User: The target is a type II toxin-antitoxin system RelE/ParE family toxin.

Target sequence: MYQIVIRRSAEDTFKTFDKEIQRRFSKKIRKLSTQPDIYGKPLRGSLHGIWELYFERKFRILYTIEFEKKEVIIEAIWHKDNF

Starting nanobody, numbered sequentially along its chain: EVQLLESGGGEVQPGGSLRLSCAASGFTFSDNAMSWYRQAPGKQREWVSTIRKDGSTKYAESVKGRFTISRDNAKNTLYLQMSSLRAEDTAVYYCATLIVSRGSGRPTVDKYWGQGTLVTVKP

Structure prediction before any mutation:
């Protein structure tokens, strides 16, 4: 199973959500602990090597995968139209 | 090393106009999408607009038709032309970008912000 690590920039955004949205976020990223390279979508072009999940219809959760360490790093929570 | 510096904020009457600028350095400006966000007192920071490297634009519904985002790649500068300003547009405006860093191994992604410029629309 993959460990979920949340980087400071994503954590800062997470802290701005109310408690209900925080619970939904935690549930969403917990699904990445088993097959993060199947469950999420890989980005292309200038974002290659970065993965995404939709969250709450207007955000994308950006993450990377450390396959050797079995870690999923939540890099950012960004508005879907920022990239 | 990444630096974003906003300017052009100030006080304005309802219905007025302002042009914000964001000077960028420390990354390849023309390769990156650039965005404006804003934060009103006591509110969460919210997305306003994005311009992509190909020049295509998107706007939050609350500003569509009133704000115009643009960029000058030769000057590494992002702009926001604001028109028909309303009291609810009062906020600190931030430019932002998302930078992918690629070393040997896992790429990383970081969000960078400027210090902000205050826009006040008088009641």
């Amino acid at each position: 199973m993959y460990q979920i690590v949340i980087r400071r920039s994503a954590e800062d955004t997470f802290k701005t959500f109310d408690k209900e949205i925080q619970r939904r976020f935690s549930k969403k990223i917990r699904k990445l602990s088993t097959q993060p390279d199947i469950y999420g979508k890989p980005l292309r072009g200038s974002l290659h090597g970065i993965w995404e999940l939709y969250f709450e219809r207007k955000f994308r959760i950006l993450y990377t995968i450390e396959f050797e360490k079995k870690e999923v790093i939540i890099e950012a929570i960004w508005h879907k139209d920022n990239f | 090393e990444v630096q974003l510096l906003e300017s052009g904020g100030g006080e304005v009457q309802p219905g007025g106009s302002l042009r914000l600028s964001c000077a960028a350095s420390g990354f390849t400006f023309s390769d990156n999408a650039m965005s404006w966000y804003r934060q009103a007192p006591g509110k969460q920071r919210e997305w306003v607009s994005t311009i992509r490297k190909d020049g295509s634009t998107k706007y939050a519904e609350s500003v569509k038709g009133r704000f115009t985002i643009s960029r000058d790649n030769a000057k590494n500068t992002l702009y926001l032309q604001m028109s028909s300003l309303r009291a609810e547009d009062t906020a600190v405006y931030y430019c932002a970008t998302l930078i992918v860093s690629r070393g040997s191994g896992r790429p990383t992604v970081d969000k960078y912000w400027g210090q902000g410029t205050l826009v006040t629309v008088k009641p």

Advisor: All structures and binding effects here are computed predictions, not measurements.

User: D110F: keep or toss, binding-wise?

Advisor: Either. Predicted binding is about the same, so the start remains the running best. In the binder's CDR3 loop, Asp110 forms a salt bridge with target Arg7, which phenylalanine only grazes. Binder Val109 also loses its backbone hydrogen bond to Arg7, but binder Arg52 gains packing against target Phe83, perhaps compensating.

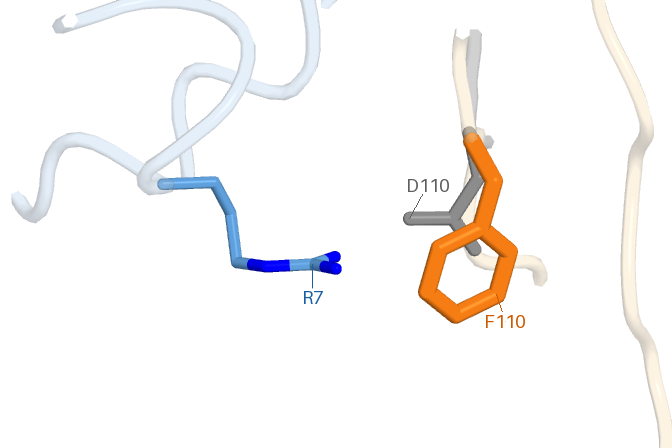
D110F beside target Arg7, with the old side chain gray, the new one orange and target residues blue. Dashes in these pictures mark polar contacts in a single prediction; the text counts only contacts that most of the models share.

User: Is binding worse or better with R52G/V109I?

Advisor: Worse, by prediction. Arg52, in CDR2, only brushes the target, while CDR3's Val109 rests against target Ile50 and Glu75 and hydrogen-bonds through its backbone to Arg7 and Glu75. The candidate cannot be placed reliably, so its contacts are unknown and neither change can be singled out.

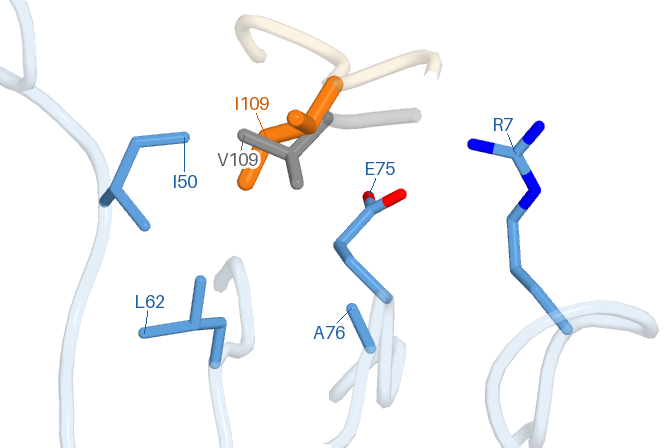
V109I among target Arg7, Ile50, Leu62 and Glu75.

User: Can the A33W/R102K candidate out-bind the running best?

Advisor: No, it is predicted to fall short. CDR1's Ala33 sits close to target Asn82, and CDR3's Arg102 hydrogen-bonds to the target backbone at Ser46 and His48. Tryptophan may crowd its site, or lysine may fail to replace arginine's forked hydrogen-bonding tip; no dependable structure settles it.

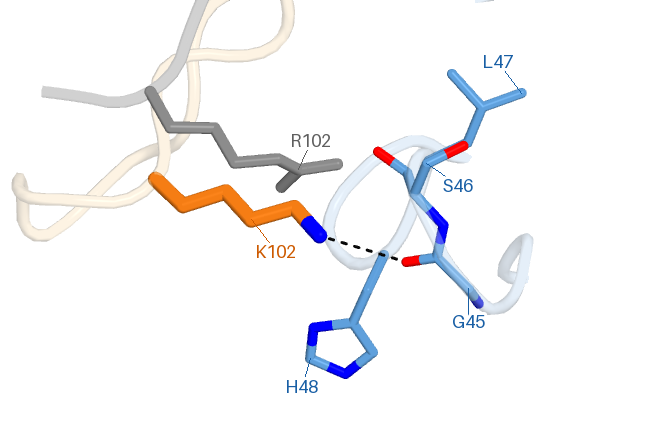
R102K near target Ser46, Leu47 and His48.

User: R102S: keep or toss?

Advisor: Toss; predicted binding worsens. Besides its hydrogen bonds, binder Arg102 lies against target His48. The new arrangement is uncertain, but serine is probably too short to reach that loop.

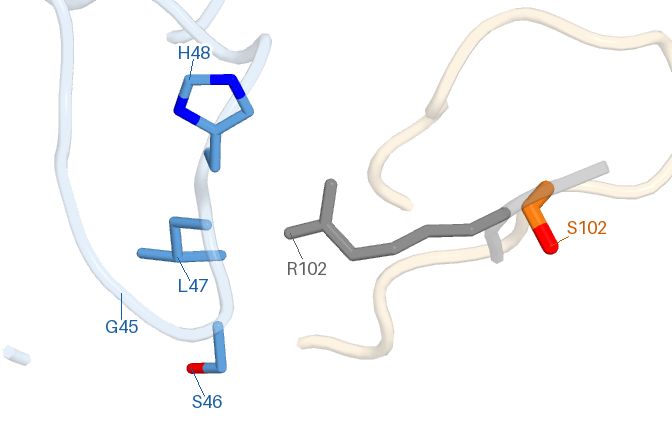
R102S beside the target stretch from Gly45 to His48.

User: Is binding worse or better with V100D?

Advisor: Worse, as modelled. Val100, in CDR3, lightly touches target Ser46, Leu47 and Ile50. Aspartate's position is unresolved, but a charge beside leucine and isoleucine would plausibly give up water without gaining a partner.

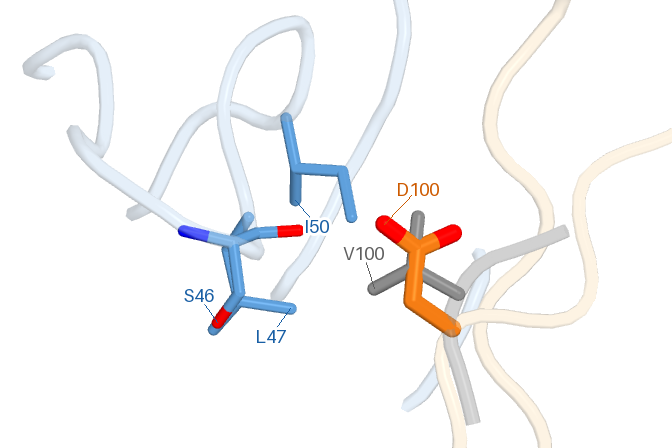
V100D near target Ser46, Leu47 and Ile50.

User: Can R102S/R106N out-bind the running best?

Advisor: No, its computed binding falls short, with no clear docking arrangement. CDR3's Arg106 forms salt bridges with target Glu66 and Glu75 and a hydrogen bond with Thr64. Neutral asparagine cannot supply that charge pairing, but R102S is already unfavorable alone, so the cost of R106N is unclear.

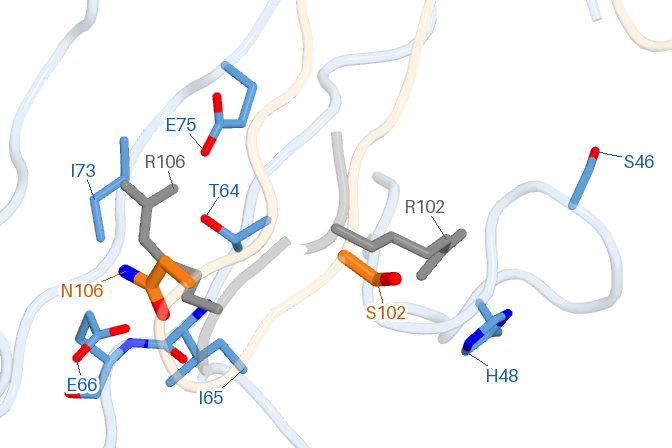
R102S/R106N laid onto the earlier design's pose, with target Ser46, His48, Thr64, Glu66 and Glu75.

User: V109L/K111Q: keep or toss?

Advisor: Keep; predicted binding improves, making this the running best. Binder Leu109 retains packing with target Ile50 and Glu75 and also reaches Leu62. Further along CDR3, Gln111 keeps lysine's contact with target Trp78 and adds Ser9. Binder Arg52 and Ala96 also settle against target Phe83 and Trp78, respectively. Fuller packing may explain the gain, though neither change is isolated.

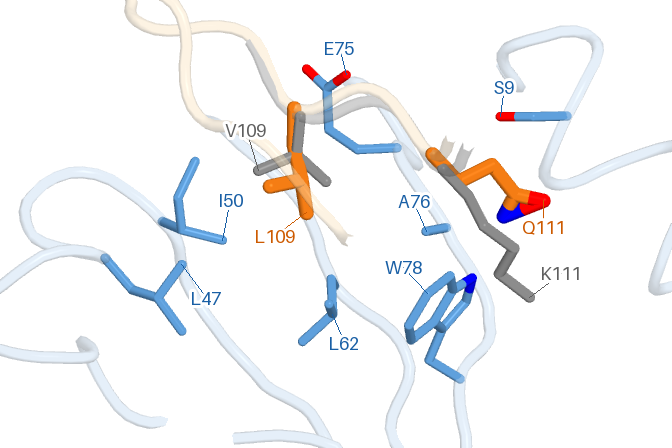
V109L/K111Q with target Ser9, Ile50, Leu62, Glu75 and Trp78.

User: Is binding worse or better with V100T/R102S?

Advisor: Far worse, by prediction, and no trustworthy complex emerges. In the running best, binder Val100 leans on target Leu47. Threonine brings a hydroxyl to that oily contact, possibly compounding the loss of Arg102's hold on the same target loop.

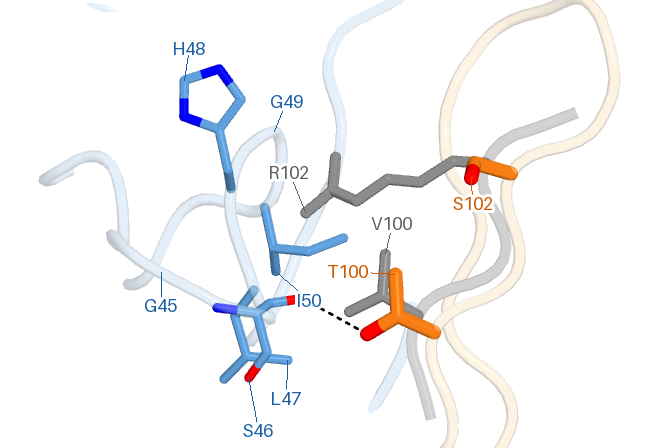
V100T/R102S beside target Ser46, Leu47, His48 and Ile50.

User: Can R106F/L109R out-bind the running best?

Advisor: No, it is expected to fall far short. Phenylalanine cannot replace binder Arg106's salt bridge to target Glu75, while Arg109 introduces charge where leucine meets target Ile50 and Leu62. Either could hurt, but the candidate's placement is too uncertain to tell.

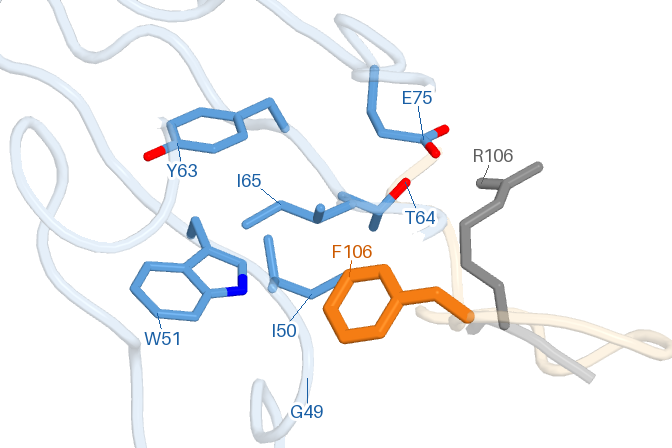
R106F laid onto the earlier design's pose, near target Ile50, Thr64 and Glu75.

User: V100Y/L109V: keep or toss?

Advisor: Toss; modelled binding worsens, and the new contacts are undetermined. Returning to valine probably gives up the reach to target Leu62, and tyrosine may be too bulky beside target Leu47.

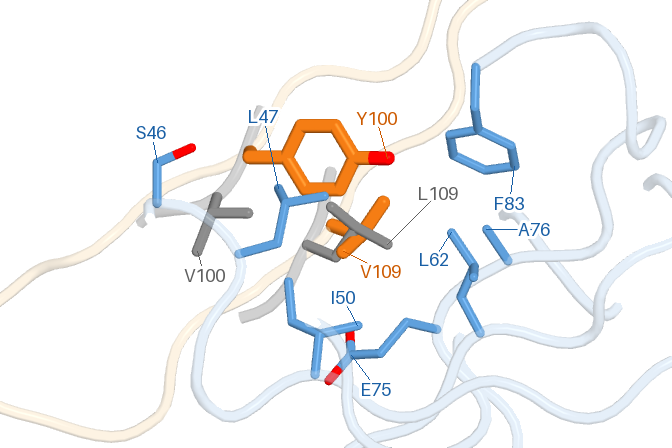
V100Y/L109V among target Leu47, Ile50, Leu62 and Glu75.

User: Is binding worse or better with N32Y/P107T?

Advisor: Better, by prediction, so both changes join the running best. CDR1 position 32 has no consistent target contact before or after. CDR3's Pro107 sits against target Gly49 and Ile50, whereas threonine only skims that area. Hydrogen bonds from binder Trp47 to target Asn82 and binder Arg106 to target Thr64 disappear. The contacts do not explain this gain.

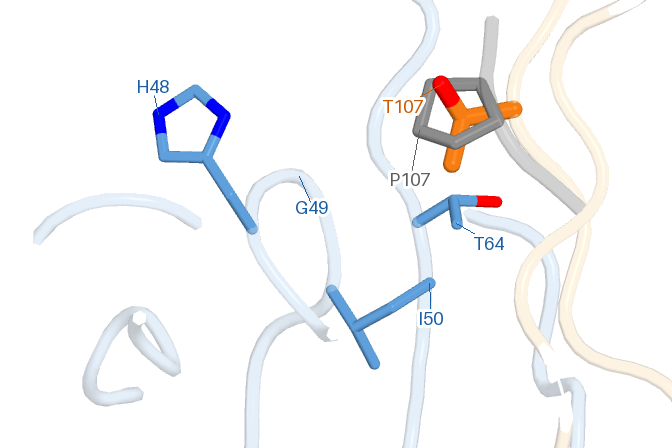
P107T near target His48, Gly49, Ile50 and Thr64.

User: Can S35Q out-bind the running best?

Advisor: No, predicted binding is weaker. CDR1's Ser35 hydrogen-bonds to target Asn82; glutamine bonds to that residue's backbone and presses against it and Trp78. Despite some added contacts nearby, binder Gln44 and Thr50 lose hydrogen bonds to target Thr16 and Asn82, and binder Trp47 leaves target His79. The longer side chain may nudge this face out of position.

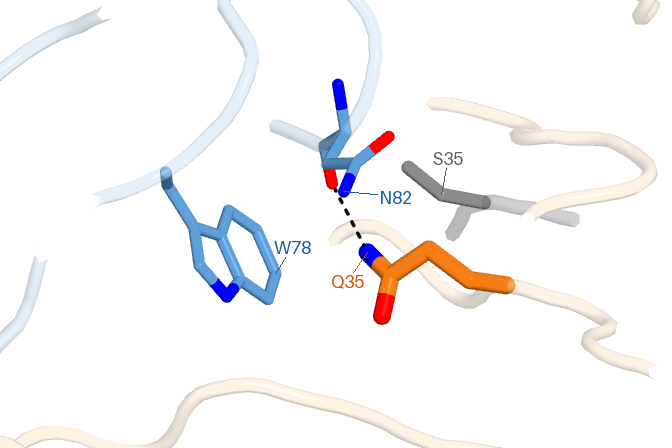
S35Q beside target Trp78 and Asn82.

User: L109Y: keep or toss?

Advisor: Toss; computed binding worsens sharply, leaving no credible placement. Binder Leu109 fits against target Ile50, Leu62 and Glu75, with backbone hydrogen bonds to Arg7 and Glu75. Tyrosine's rigid, polar-tipped ring is probably too large for that space.

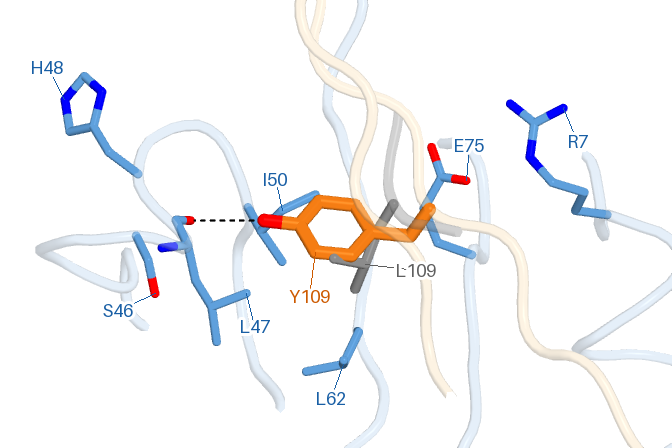
L109Y among target Arg7, Ile50, Leu62 and Glu75.

User: Is binding worse or better with Y32N/L109I?

Advisor: Far worse, as predicted, with the geometry unresolved. Isoleucine branches nearer the backbone than leucine and may fit target Ile50 and Leu62 poorly. Both candidates carrying it lose, but each has a second change, and binder Tyr32 could matter despite lacking a stable contact.

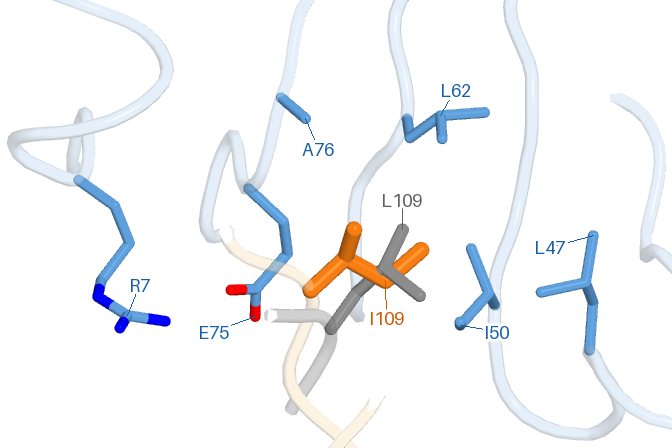
L109I with target Arg7, Ile50, Leu62 and Glu75.

User: Can R102S/T108V out-bind the running best?

Advisor: No, it falls short in the predictions. Binder Ser102 loses arginine's hydrogen bonds to target Ser46 and His48, supporting the idea that reach matters. CDR3 position 108 only grazes target Arg7 and Glu75 with either side chain. Binder Arg106 gains packing against target Glu66 and Ile73, but binder Leu109 loses its backbone bond to Glu75.

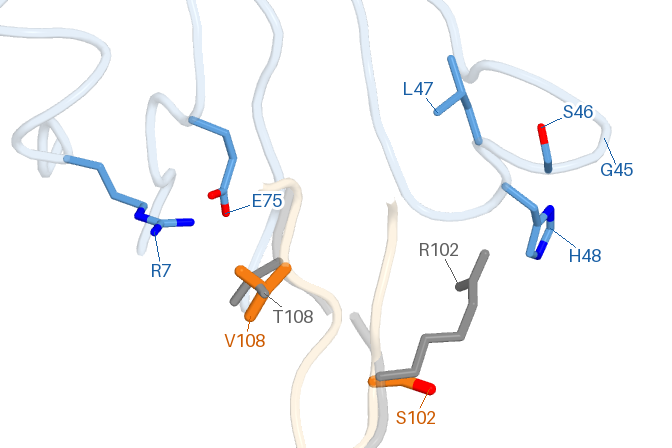
R102S/T108V near target Arg7, Ser46, His48 and Glu75.

User: L98F: keep or toss?

Advisor: Keep; predicted binding improves, and this becomes the running best. CDR3's Leu98 contacts target Trp78 and Phe83, whereas phenylalanine lies against Ser9, Ala76 and Trp78. Its broad aromatic face may suit that patch enough to outweigh lost hydrogen bonds from binder Ser35 and Tyr37 to target Asn82, and from binder Gln44 to target Thr16. Binder Trp47 and Thr50 also gain contacts with Asn82.

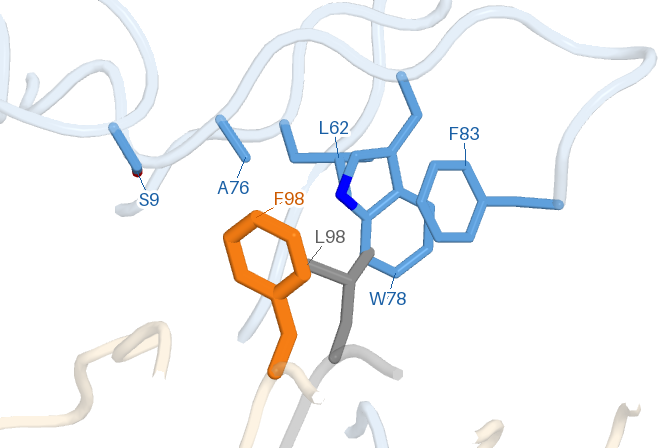
L98F among target Ser9, Ala76, Trp78 and Phe83.

User: Which design is best overall?

Advisor: The one carrying N32Y/L98F/P107T/V109L/K111Q. It is predicted to bind far better than the start, with moderate confidence in its modelled interface.

Its sequence: EVQLLESGGGEVQPGGSLRLSCAASGFTFSDYAMSWYRQAPGKQREWVSTIRKDGSTKYAESVKGRFTISRDNAKNTLYLQMSSLRAEDTAVYYCATFIVSRGSGRTTLDQYWGQGTLVTVKP

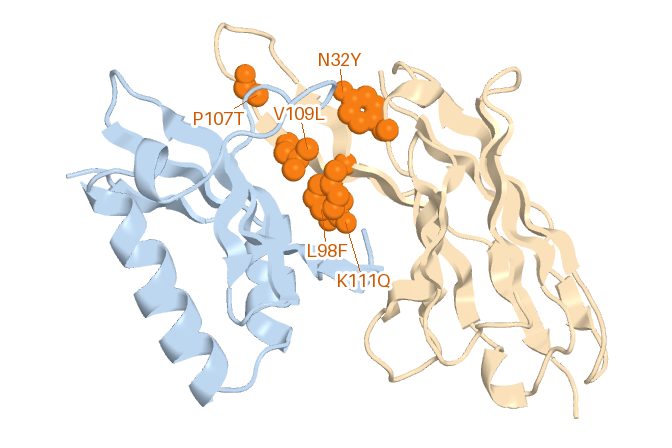
The whole final complex, with the target pale blue, the binder pale orange and side chains that differ from the start as orange spheres.

User: What does this target want from a binder?

Advisor: The predictions favor well-fitted hydrophobic side chains in CDR3: phenylalanine at 98 against target Trp78, leucine at 109 against target Leu62, and valine at 100 beside target Leu47. They also favor arginine at 102, long enough to hydrogen-bond to the target backbone at Ser46 and His48.

Binder Trp47, Thr50, Arg52 and Lys58 hold the target's tail, Asp81 to Phe83, while binder Gln111 meets target Ser9. The binder's Tyr32 and Thr107 are supported only as a pair, and its Asp110 salt bridge appears replaceable.

The predictions argue against serine at 102, aspartate at 100, tyrosine at 109 and glutamine at 35. Less directly, because the evidence comes from paired changes, they discourage replacing Arg106 or putting isoleucine or arginine at 109.